# Weighing replacements in a minibinder for CheW

The target is the chemotaxis protein CheW from Roseobacteraceae.

Target sequence: MTQAAVETASVAQGTEEYLSFEVGGQRYAVAIASVREIRGWTEPSSMPDAEPCIMGVINLRGEILPLMDLAAKLGLATPEINERSVIIVVEIGENTIGMLVDSVSNIIAPPEEEIKEPPEGAKTGEDNYVAALTLVEENIVRILDLGALF

Starting binder sequence: SRRRRYLRLYLRALLFLYEIVIRTPDPEEIRRYRRFLRREAAEEEEDDEDFDFDADFDEMLFEDGGINIRGLRRFFGRYFRVIARYFERLQ

A model of the two together, with the target as the first chain:
Amino acid sequence: MTQAAVETASVAQGTEEYLSFEVGGQRYAVAIASVREIRGWTEPSSMPDAEPCIMGVINLRGEILPLMDLAAKLGLATPEINERSVIIVVEIGENTIGMLVDSVSNIIAPPEEEIKEPPEGAKTGEDNYVAALTLVEENIVRILDLGALF
Amino acid sequence: SRRRRYLRLYLRALLFLYEIVIRTPDPEEIRRYRRFLRREAAEEEEDDEDFDFDADFDEMLFEDGGINIRGLRRFFGRYFRVIARYFERLQ
Repeated sequence: MTQAAVETASVAQGTEEYLSFEVGGQRYAVAIASVREIRGWTEPSSMPDAEPCIMGVINLRGEILPLMDLAAKLGLATPEINERSVIIVVEIGENTIGMLVDSVSNIIAPPEEEIKEPPEGAKTGEDNYVAALTLVEENIVRILDLGALF
Repeated sequence: SRRRRYLRLYLRALLFLYEIVIRTPDPEEIRRYRRFLRREAAEEEEDDEDFDFDADFDEMLFEDGGINIRGLRRFFGRYFRVIARYFERLQ
């Protein structure tokens, strides 16, 4: 008898949990299975020839990883970075990348029937980074395609 | 529903750690949380189980101030009942 996920019996095979967060006044989400770490702001070191949305690299316990300005990548306004800024560290294949976001919002596990393909008007920048949409408490949440982002 | 209550508690546990570890670091609150959960977990019936509460708790937090999401998920799943008791006592 597993005490851990006593309520997960309602989790249909394929129901996935997502971490939702805010970027540029919009709500996004990623599969929580891809999230390694949530942490506060760490000043990145400069990185020569970095793509425009890469702010530099950060050193987490000896591992060097790029830090992406996610708002910039998504074509959104970037708020001023401060002590409340949040870094979500994700693993995508063999890569580990930090994403700067505004704040963490929620953990959601929407049923598959509540996950919809994005309509053409759902973009806030380059729409090839949004894999799906879902509705949480009357708020649209955009599920990111991490593979497309990196 | 039961699923919604589970997710709310999980979210509350994550946001609690986020507040006391990242936003407004409070080592004393972390110690109080650990102590309560350890005591409550120890009161549960012990079967020939191979687990170490402090090792499980330590997996949730990196030494340099990050929250280990996979560690939190495992810890929450294992200690769900005692975590619920902690937040019930705060109301």

All structures and binding outcomes here are computed predictions, not measurements.

## Phenylalanine in place of Tyr10, glutamate in place of Arg35

Tyr10, in the binder's first helix, rests against CheW Ile107, while Arg35, in its second, has no steady target contact. What follows from removing the tyrosine's hydroxyl and reversing the arginine's charge?

Predicted binding is improved, and this variant becomes the parent sequence. Phe10 still meets CheW Ile107, and Glu35 makes no lasting contact. A less polar ring may suit the isoleucine, but neither replacement is tested alone.

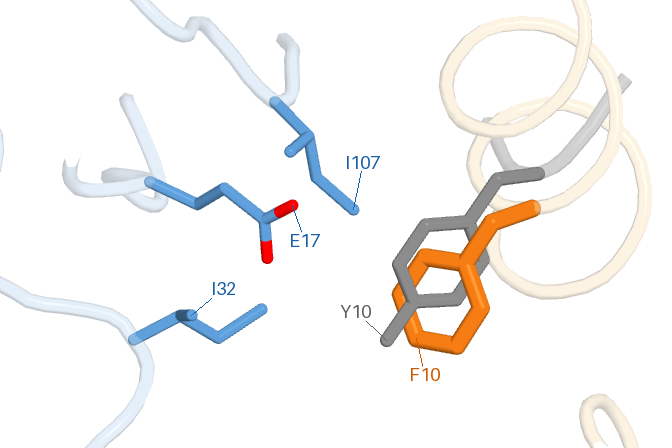
Phenylalanine in place of Tyr10, with the old side chain gray, the new one orange, and CheW Glu17, Ile32 and Ile107 blue. These views use one predicted model apiece and draw its polar contacts as dashes; the text goes by what most predictions agree on, which may be fewer bonds.

## Methionine in place of Arg2, isoleucine in place of Phe62

The binder's Arg2 grazes CheW Ala4 and Thr8, and its loop residue Phe62 lies against CheW Glu37 and Arg61. How do two aliphatic side chains compare?

They reduce predicted binding, so the parent sequence stays. Met2 has no steady partner, and although Ile62 keeps the ring's neighbors, the binder shifts on the target. Either replacement could be responsible.

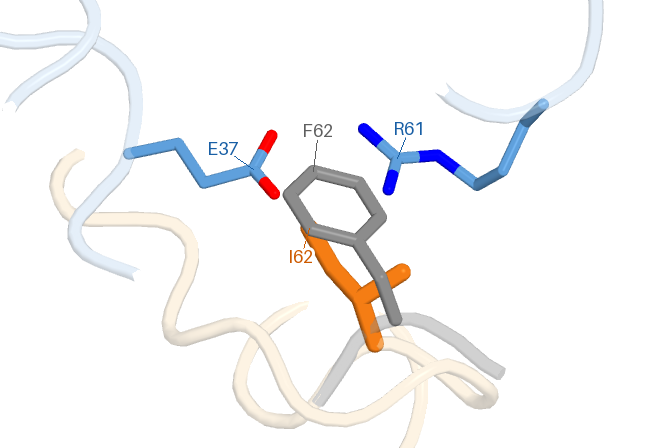
Isoleucine in place of Phe62, beside CheW Glu37 and Arg61.

## Aspartate in place of Ile22, glutamate in place of Ile69

Binder Ile22, in the first helix, touches CheW Ile38 and Arg39. Ile69, in the fourth, lies along CheW Val35 through Ile38 and shares a backbone hydrogen bond with Arg36 there. How do acids fare at these positions?

Predicted binding is greatly reduced, and the variant is dropped. It has no reliably modeled position on CheW, plausibly because burying carboxylates where isoleucines sat is costly.

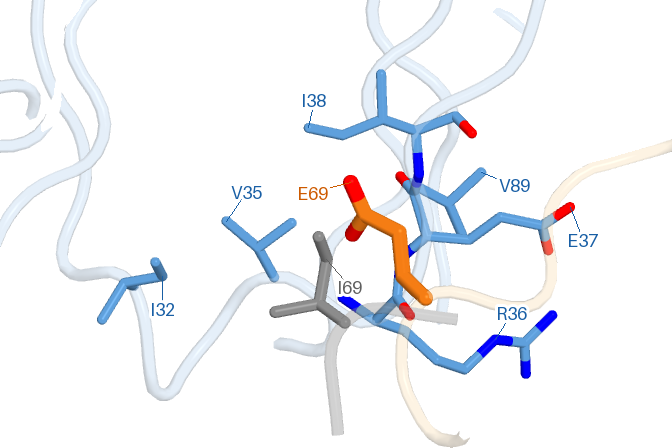
Glutamate in place of Ile69, overlaid on the parent's pose near CheW Ile32, Val35 and Ile38.

## Alanine in place of Leu15, leucine in place of Arg70

Leu15, in the binder's first helix, brushes CheW Ser105, and Arg70, in its fourth, forms a salt bridge with CheW Glu91. What if one is shortened and the other made neutral?

The result is a large reduction in predicted binding, and neither replacement is kept. Both new residues lack steady target contacts. The lost salt bridge may contribute, as may poorer packing around Ala15.

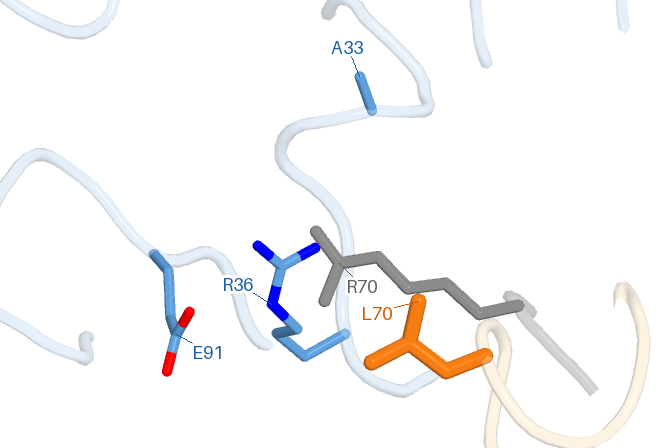
Leucine in place of Arg70, near CheW Ala33, Arg36 and Glu91.

## Tyrosine in place of Ile22

Binder Ile22 sets a compact, branched side chain against CheW Ile38 and Arg39. What does an aromatic ring do there?

It sharply reduces predicted binding, so isoleucine stays. Tyr22 meets CheW Arg39 and Gly40 but misses Ile38, suggesting that the longer ring cannot reproduce the close nonpolar fit.

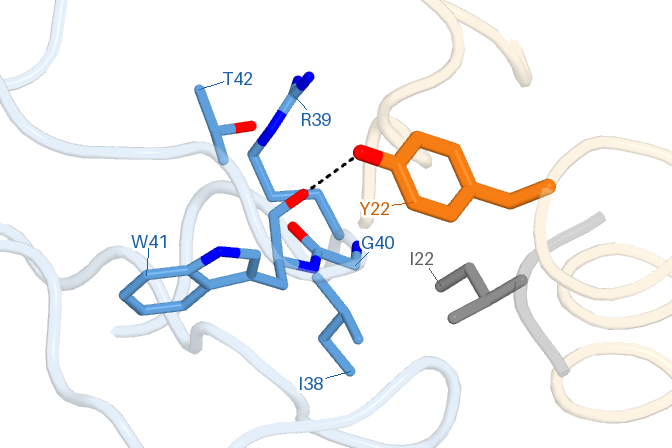
Tyrosine in place of Ile22, with CheW Ile38 through Thr42.

## Alanine in place of Asn68, lysine in place of Ile69

The binder's loop residue Asn68 only skims CheW Arg36, whereas its Ile69 covers CheW Val35 through Ile38. What comes of trimming the first and giving the second a positive charge?

Predicted binding is much reduced, and the parent sequence stands. Lys69 keeps the backbone bond to CheW Arg36 and adds hydrogen bonds to the target backbone at Ile32, Ala33 and Val35. However, it leaves CheW Ile38, the binder shifts, and the salt bridge to CheW Glu91 disappears. The added polar bonds apparently cannot repay those losses.

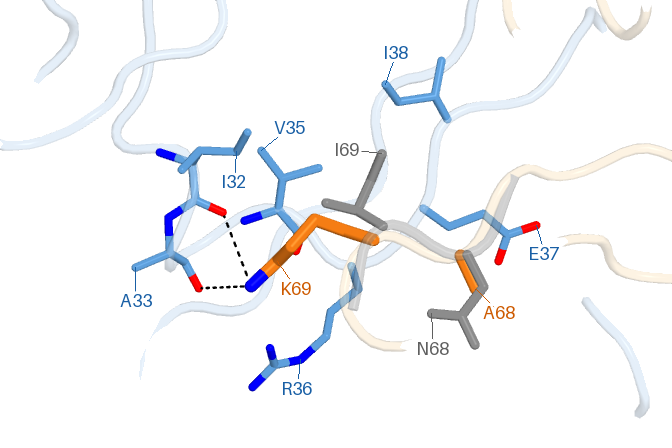
Lysine in place of Ile69 and alanine in place of Asn68, near CheW Ile32, Val35 and Arg36.

## Methionine in place of Arg70

Binder Arg70 pairs with CheW Glu91. How does a flexible but uncharged side chain compare?

Predicted binding is reduced, and arginine is retained. Met70 finds no steady target partner. With nothing else replaced, the missing charge pair is the likely cause.

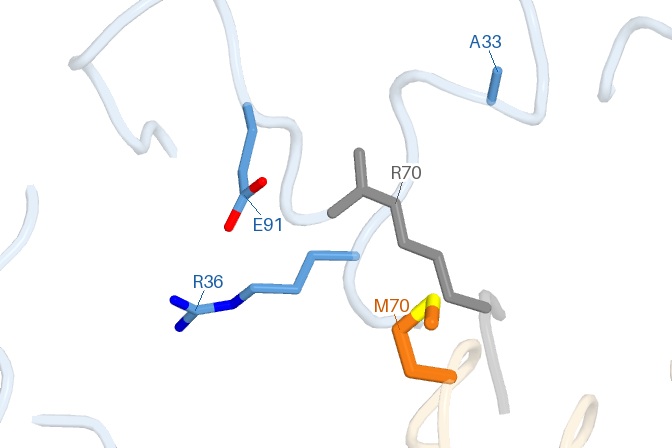
Methionine in place of Arg70, with CheW Ala33, Arg36 and Glu91.

## Tyrosine in place of Asp64

Asp64, in the binder's loop, forms salt bridges with CheW Arg39 and Arg61 and a backbone hydrogen bond to the former, but also sits near the like-charged CheW Glu37. What happens when a neutral ring takes over?

Predicted binding is strongly reduced, and the variant, which cannot be placed confidently on CheW, is set aside. Attraction to the arginines probably outweighs repulsion from the glutamate, though the ring's bulk may also matter.

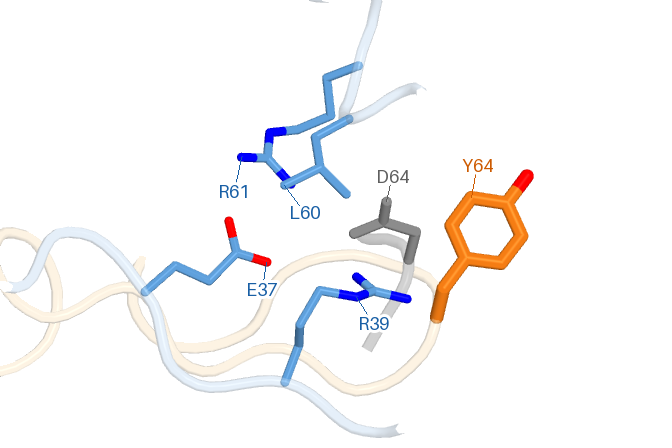
Tyrosine in place of Asp64, near CheW Glu37, Arg39 and Arg61.

## Tryptophan in place of Gly66

In the same binder loop, Gly66 lightly touches CheW Glu37, Ile38 and Arg39. What does adding a large side chain bring?

It brings a large reduction in predicted binding, so glycine remains. No trustworthy bound arrangement emerges. The loop may need either glycine's small size or its backbone freedom.

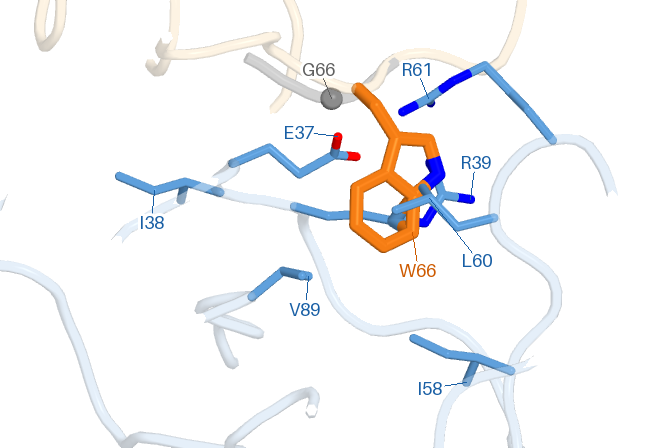
Tryptophan in place of Gly66, among CheW Glu37, Ile38, Arg39 and Arg61.

## Serine in place of Ala13, asparagine in place of Thr24

Neither Ala13, in the binder's first helix, nor Thr24, in the following loop, holds a target contact. Do more polar residues here make any difference?

Predicted binding is improved, and both replacements enter the parent sequence. Neither new residue engages CheW, so direct contacts do not explain the gain. Elsewhere, binder Tyr18 gains a hydrogen bond to the backbone of CheW Val104 and binder Ile69 loses touch with CheW Glu37, perhaps reflecting a subtle resettling.

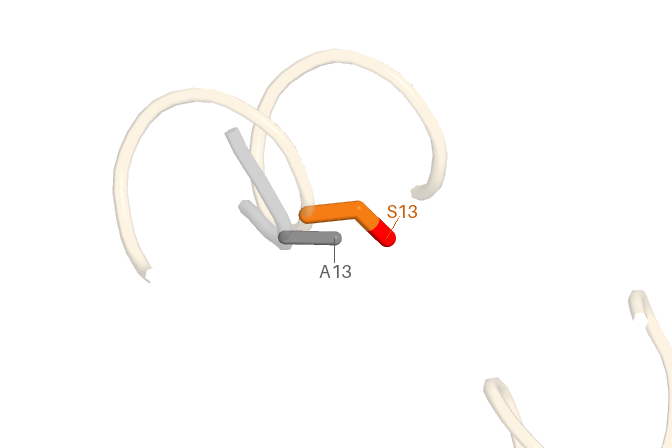
Serine in place of Ala13, with no CheW residue near enough to draw.

## Threonine in place of Leu11

Leu11, in the binder's first helix, leans on CheW Asn106 and Ile107. How does a smaller, partly polar residue fare?

Threonine improves predicted binding and is carried forward. Of those partners it keeps only Ile107, while binder Tyr18 gains contact with CheW Ile38 and binder Asp64 loses its backbone bond to CheW Arg39. Less bulk may let the helix sit more comfortably.

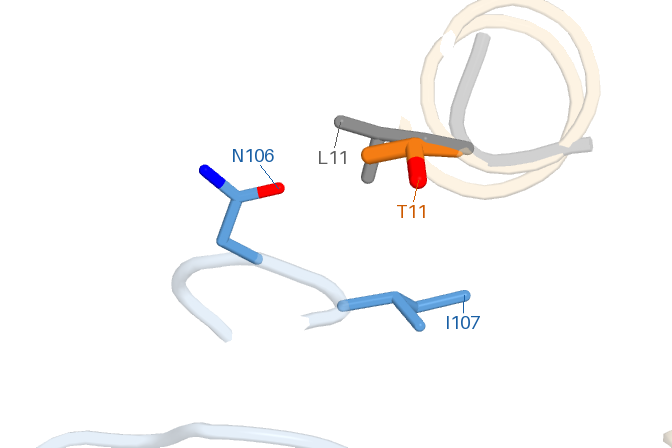
Threonine in place of Leu11, beside CheW Asn106 and Ile107.

## Aspartate in place of Glu46, arginine in place of Phe62

The binder's loop residue Glu46 has no steady target partner, while its Phe62 touches CheW Glu37 and Arg61. What results from a shorter acid and a new positive charge?

Predicted binding is essentially unchanged, and the parent sequence is kept. Asp46 makes no lasting contact, and Arg62 lies against CheW Arg61 despite their like charges. Binder Asp64 regains its backbone bond to CheW Arg39, which may offset contacts lost elsewhere.

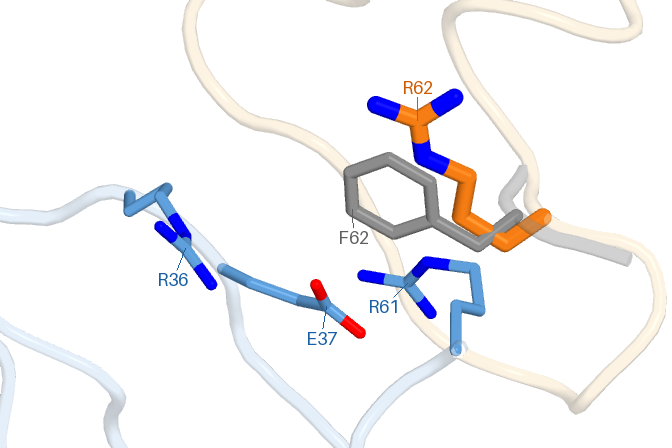
Arginine in place of Phe62, near CheW Arg36, Glu37 and Arg61.

## Glutamine in place of Tyr18, tyrosine in place of Gly66

Tyr18, in the binder's first helix, nestles against CheW Ile38, Val86 and Val104 and hydrogen-bonds to the last one's backbone. Binder Gly66 skims CheW Glu37 through Arg39. What if one position loses a ring and the other gains one?

Predicted binding is greatly reduced, and both replacements are discarded. Gln18 keeps the hydrogen bond but loses CheW Ile38 and Val86, while Tyr66 meets CheW Glu37, Arg39 and Arg61. Lost nonpolar packing and a crowded loop are both plausible causes.

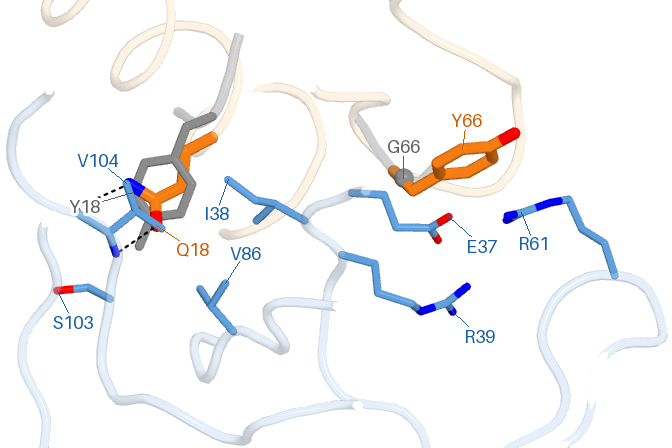
Glutamine in place of Tyr18 and tyrosine in place of Gly66, with CheW Ile38, Arg39, Arg61, Val86 and Val104.

## Glutamine in place of Phe62, valine in place of Ile69

Binder Phe62 adjoins CheW Glu37 and Arg61, and binder Ile69 now touches CheW Ile32, Val35, Arg36 and Ile38. How do an amide and a shorter branched side chain compare?

They leave predicted binding about the same and are not adopted. Gln62 still touches CheW Arg61. Val69 preserves the isoleucine's partners and backbone bond and adds CheW Glu37, so a smaller nonpolar residue seems adequate.

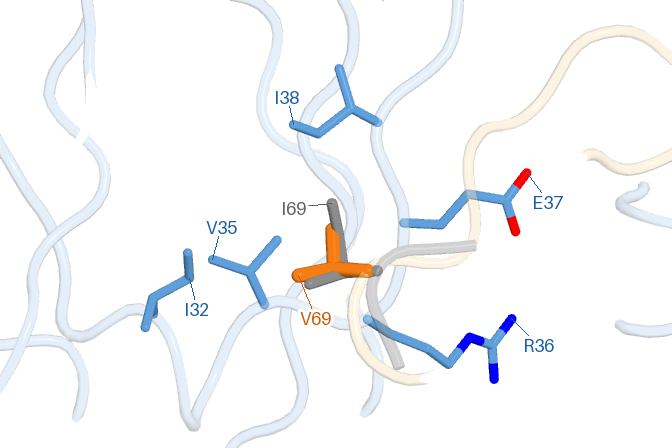
Valine in place of Ile69, against CheW Ile32 and Val35 through Ile38.

## Tryptophan in place of Tyr18, aspartate in place of Arg70

Binder Tyr18 spans CheW Ile38, Val86 and Val104, while in this parent sequence Arg70 only grazes CheW Arg36 and Glu91. What do a larger ring and a reversed charge do?

Together they reduce predicted binding severely, and neither is kept. Trp18 touches CheW Ile38, Arg39, Gly40 and Val86 but lacks the bond to Val104, and binder Ile22 loses CheW Ile38. Asp70 merely brushes CheW Arg36. The ring may fit poorly, the acid may be repelled by CheW Glu91, or both.

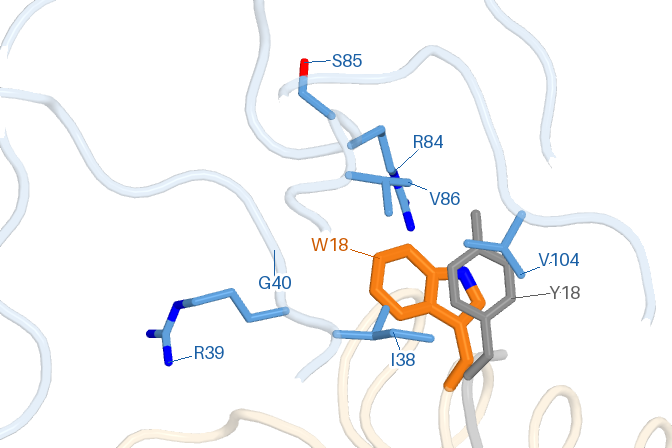
Tryptophan in place of Tyr18, near CheW Ile38, Gly40, Val86 and Val104.

## Phenylalanine in place of Ile69

Binder Ile69 occupies the patch formed by CheW Ile32, Val35, Arg36 and Ile38. How does that patch respond to an aromatic side chain?

Predicted binding is about unchanged, so the parent sequence stays. Phe69 keeps the same partners and backbone bond, while the binder's first helix gains some contacts and loses others. Nonpolar character appears to matter more here than exact shape.

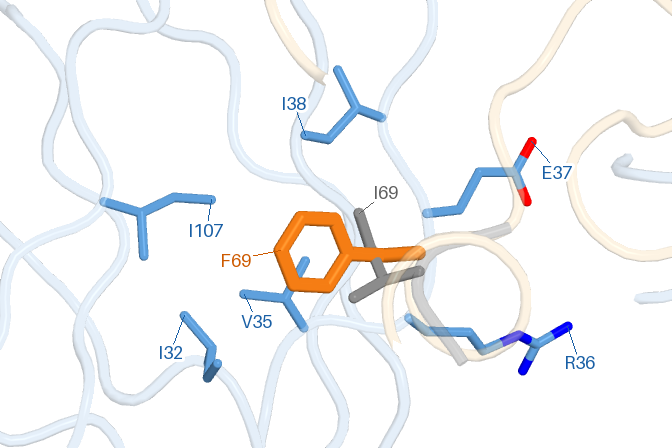
Phenylalanine in place of Ile69, with CheW Ile32, Val35, Arg36 and Ile38.

## Arginine in place of both Glu35 and Phe62

Binder Glu35 has no steady target contact, and binder Phe62 borders CheW Glu37 and Arg61. What happens when both turn positive?

Predicted binding holds roughly level, and the variant is not carried forward. Arg35 finds no target partner, and Arg62 again meets CheW Arg61. This hints, without proving it, that the earlier gain owed more to Phe10 than to Glu35.

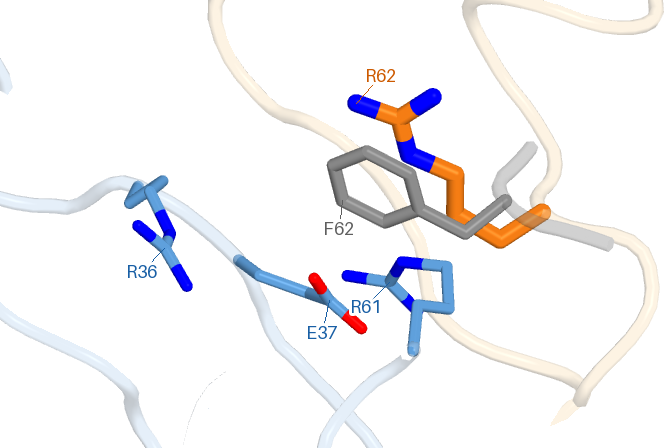
Arginine in place of Phe62, alongside CheW Arg36, Glu37 and Arg61.

## Tryptophan in place of Ile67

The binder's loop residue Ile67 holds CheW Ile38 through a hydrogen bond between their backbones. Does the choice of side chain matter?

With tryptophan, predicted binding is greatly reduced, so isoleucine stays. Trp67 keeps the bond and even adds packing against CheW Ile38, though binder Arg23 loses its hydrogen bond to the backbone of CheW Arg84. The contacts do not readily explain so large a loss.

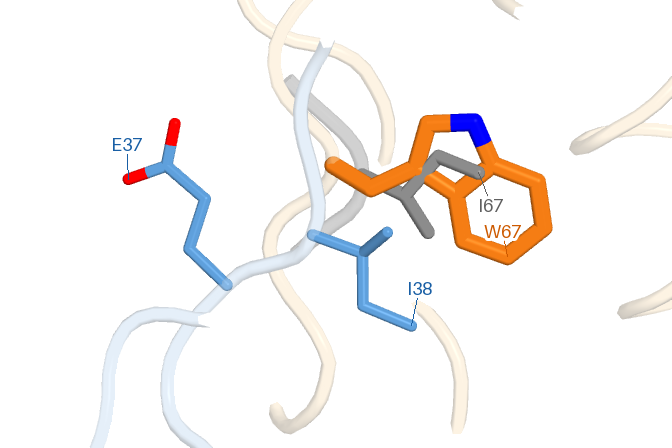
Tryptophan in place of Ile67, beside CheW Glu37 and Ile38.

## What CheW asks of a binder

The best design overall carries Phe10, Thr11, Ser13, Asn24 and Glu35. Its interface is confidently modeled, and its predicted binding is greatly improved over the start.

Final binder sequence: SRRRRYLRLFTRSLLFLYEIVIRNPDPEEIRRYREFLRREAAEEEEDDEDFDFDADFDEMLFEDGGINIRGLRRFFGRYFRVIARYFERLQ

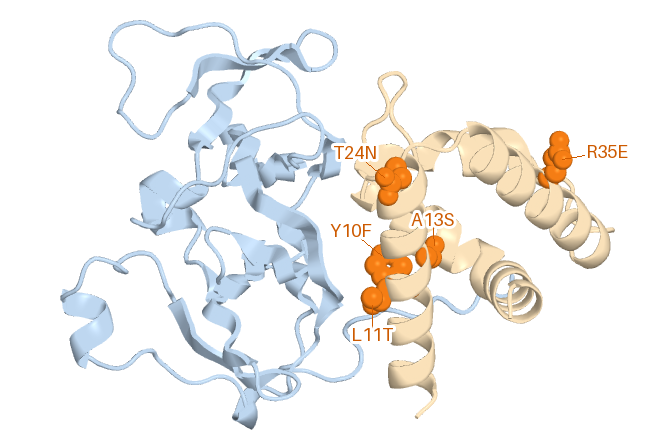
The whole final complex, with CheW pale blue, the binder pale orange, and side chains that differ from the start as orange spheres.

The predictions favor a binder that covers nonpolar side chains on CheW's strands. In the first helix, that means Phe10, a small Thr11 and Leu14 against CheW Ile107, a compact Ile22 against CheW Ile38, and Tyr18 to combine ring packing with a hydrogen bond to the backbone of CheW Val104. Binder positions 67 and 69 bond to the target's backbone. Isoleucine suits both, and position 69 also appears to accept valine or phenylalanine.

Around this core, the models favor complementary charges: binder Asp64 with CheW Arg39 and Arg61, and binder Arg70 near CheW Glu91, although that salt bridge is not steady in the final design. Binder Arg73 also pairs with CheW Glu17 but is never varied. Position 62 seems more forgiving, with arginine and glutamine tolerated in the combinations tried.

The predictions argue against bulky rings at binder positions 22, 64, 66 and 67. Less directly, since the evidence comes from paired replacements, they also disfavor a charge at position 69 and the loss of Tyr18.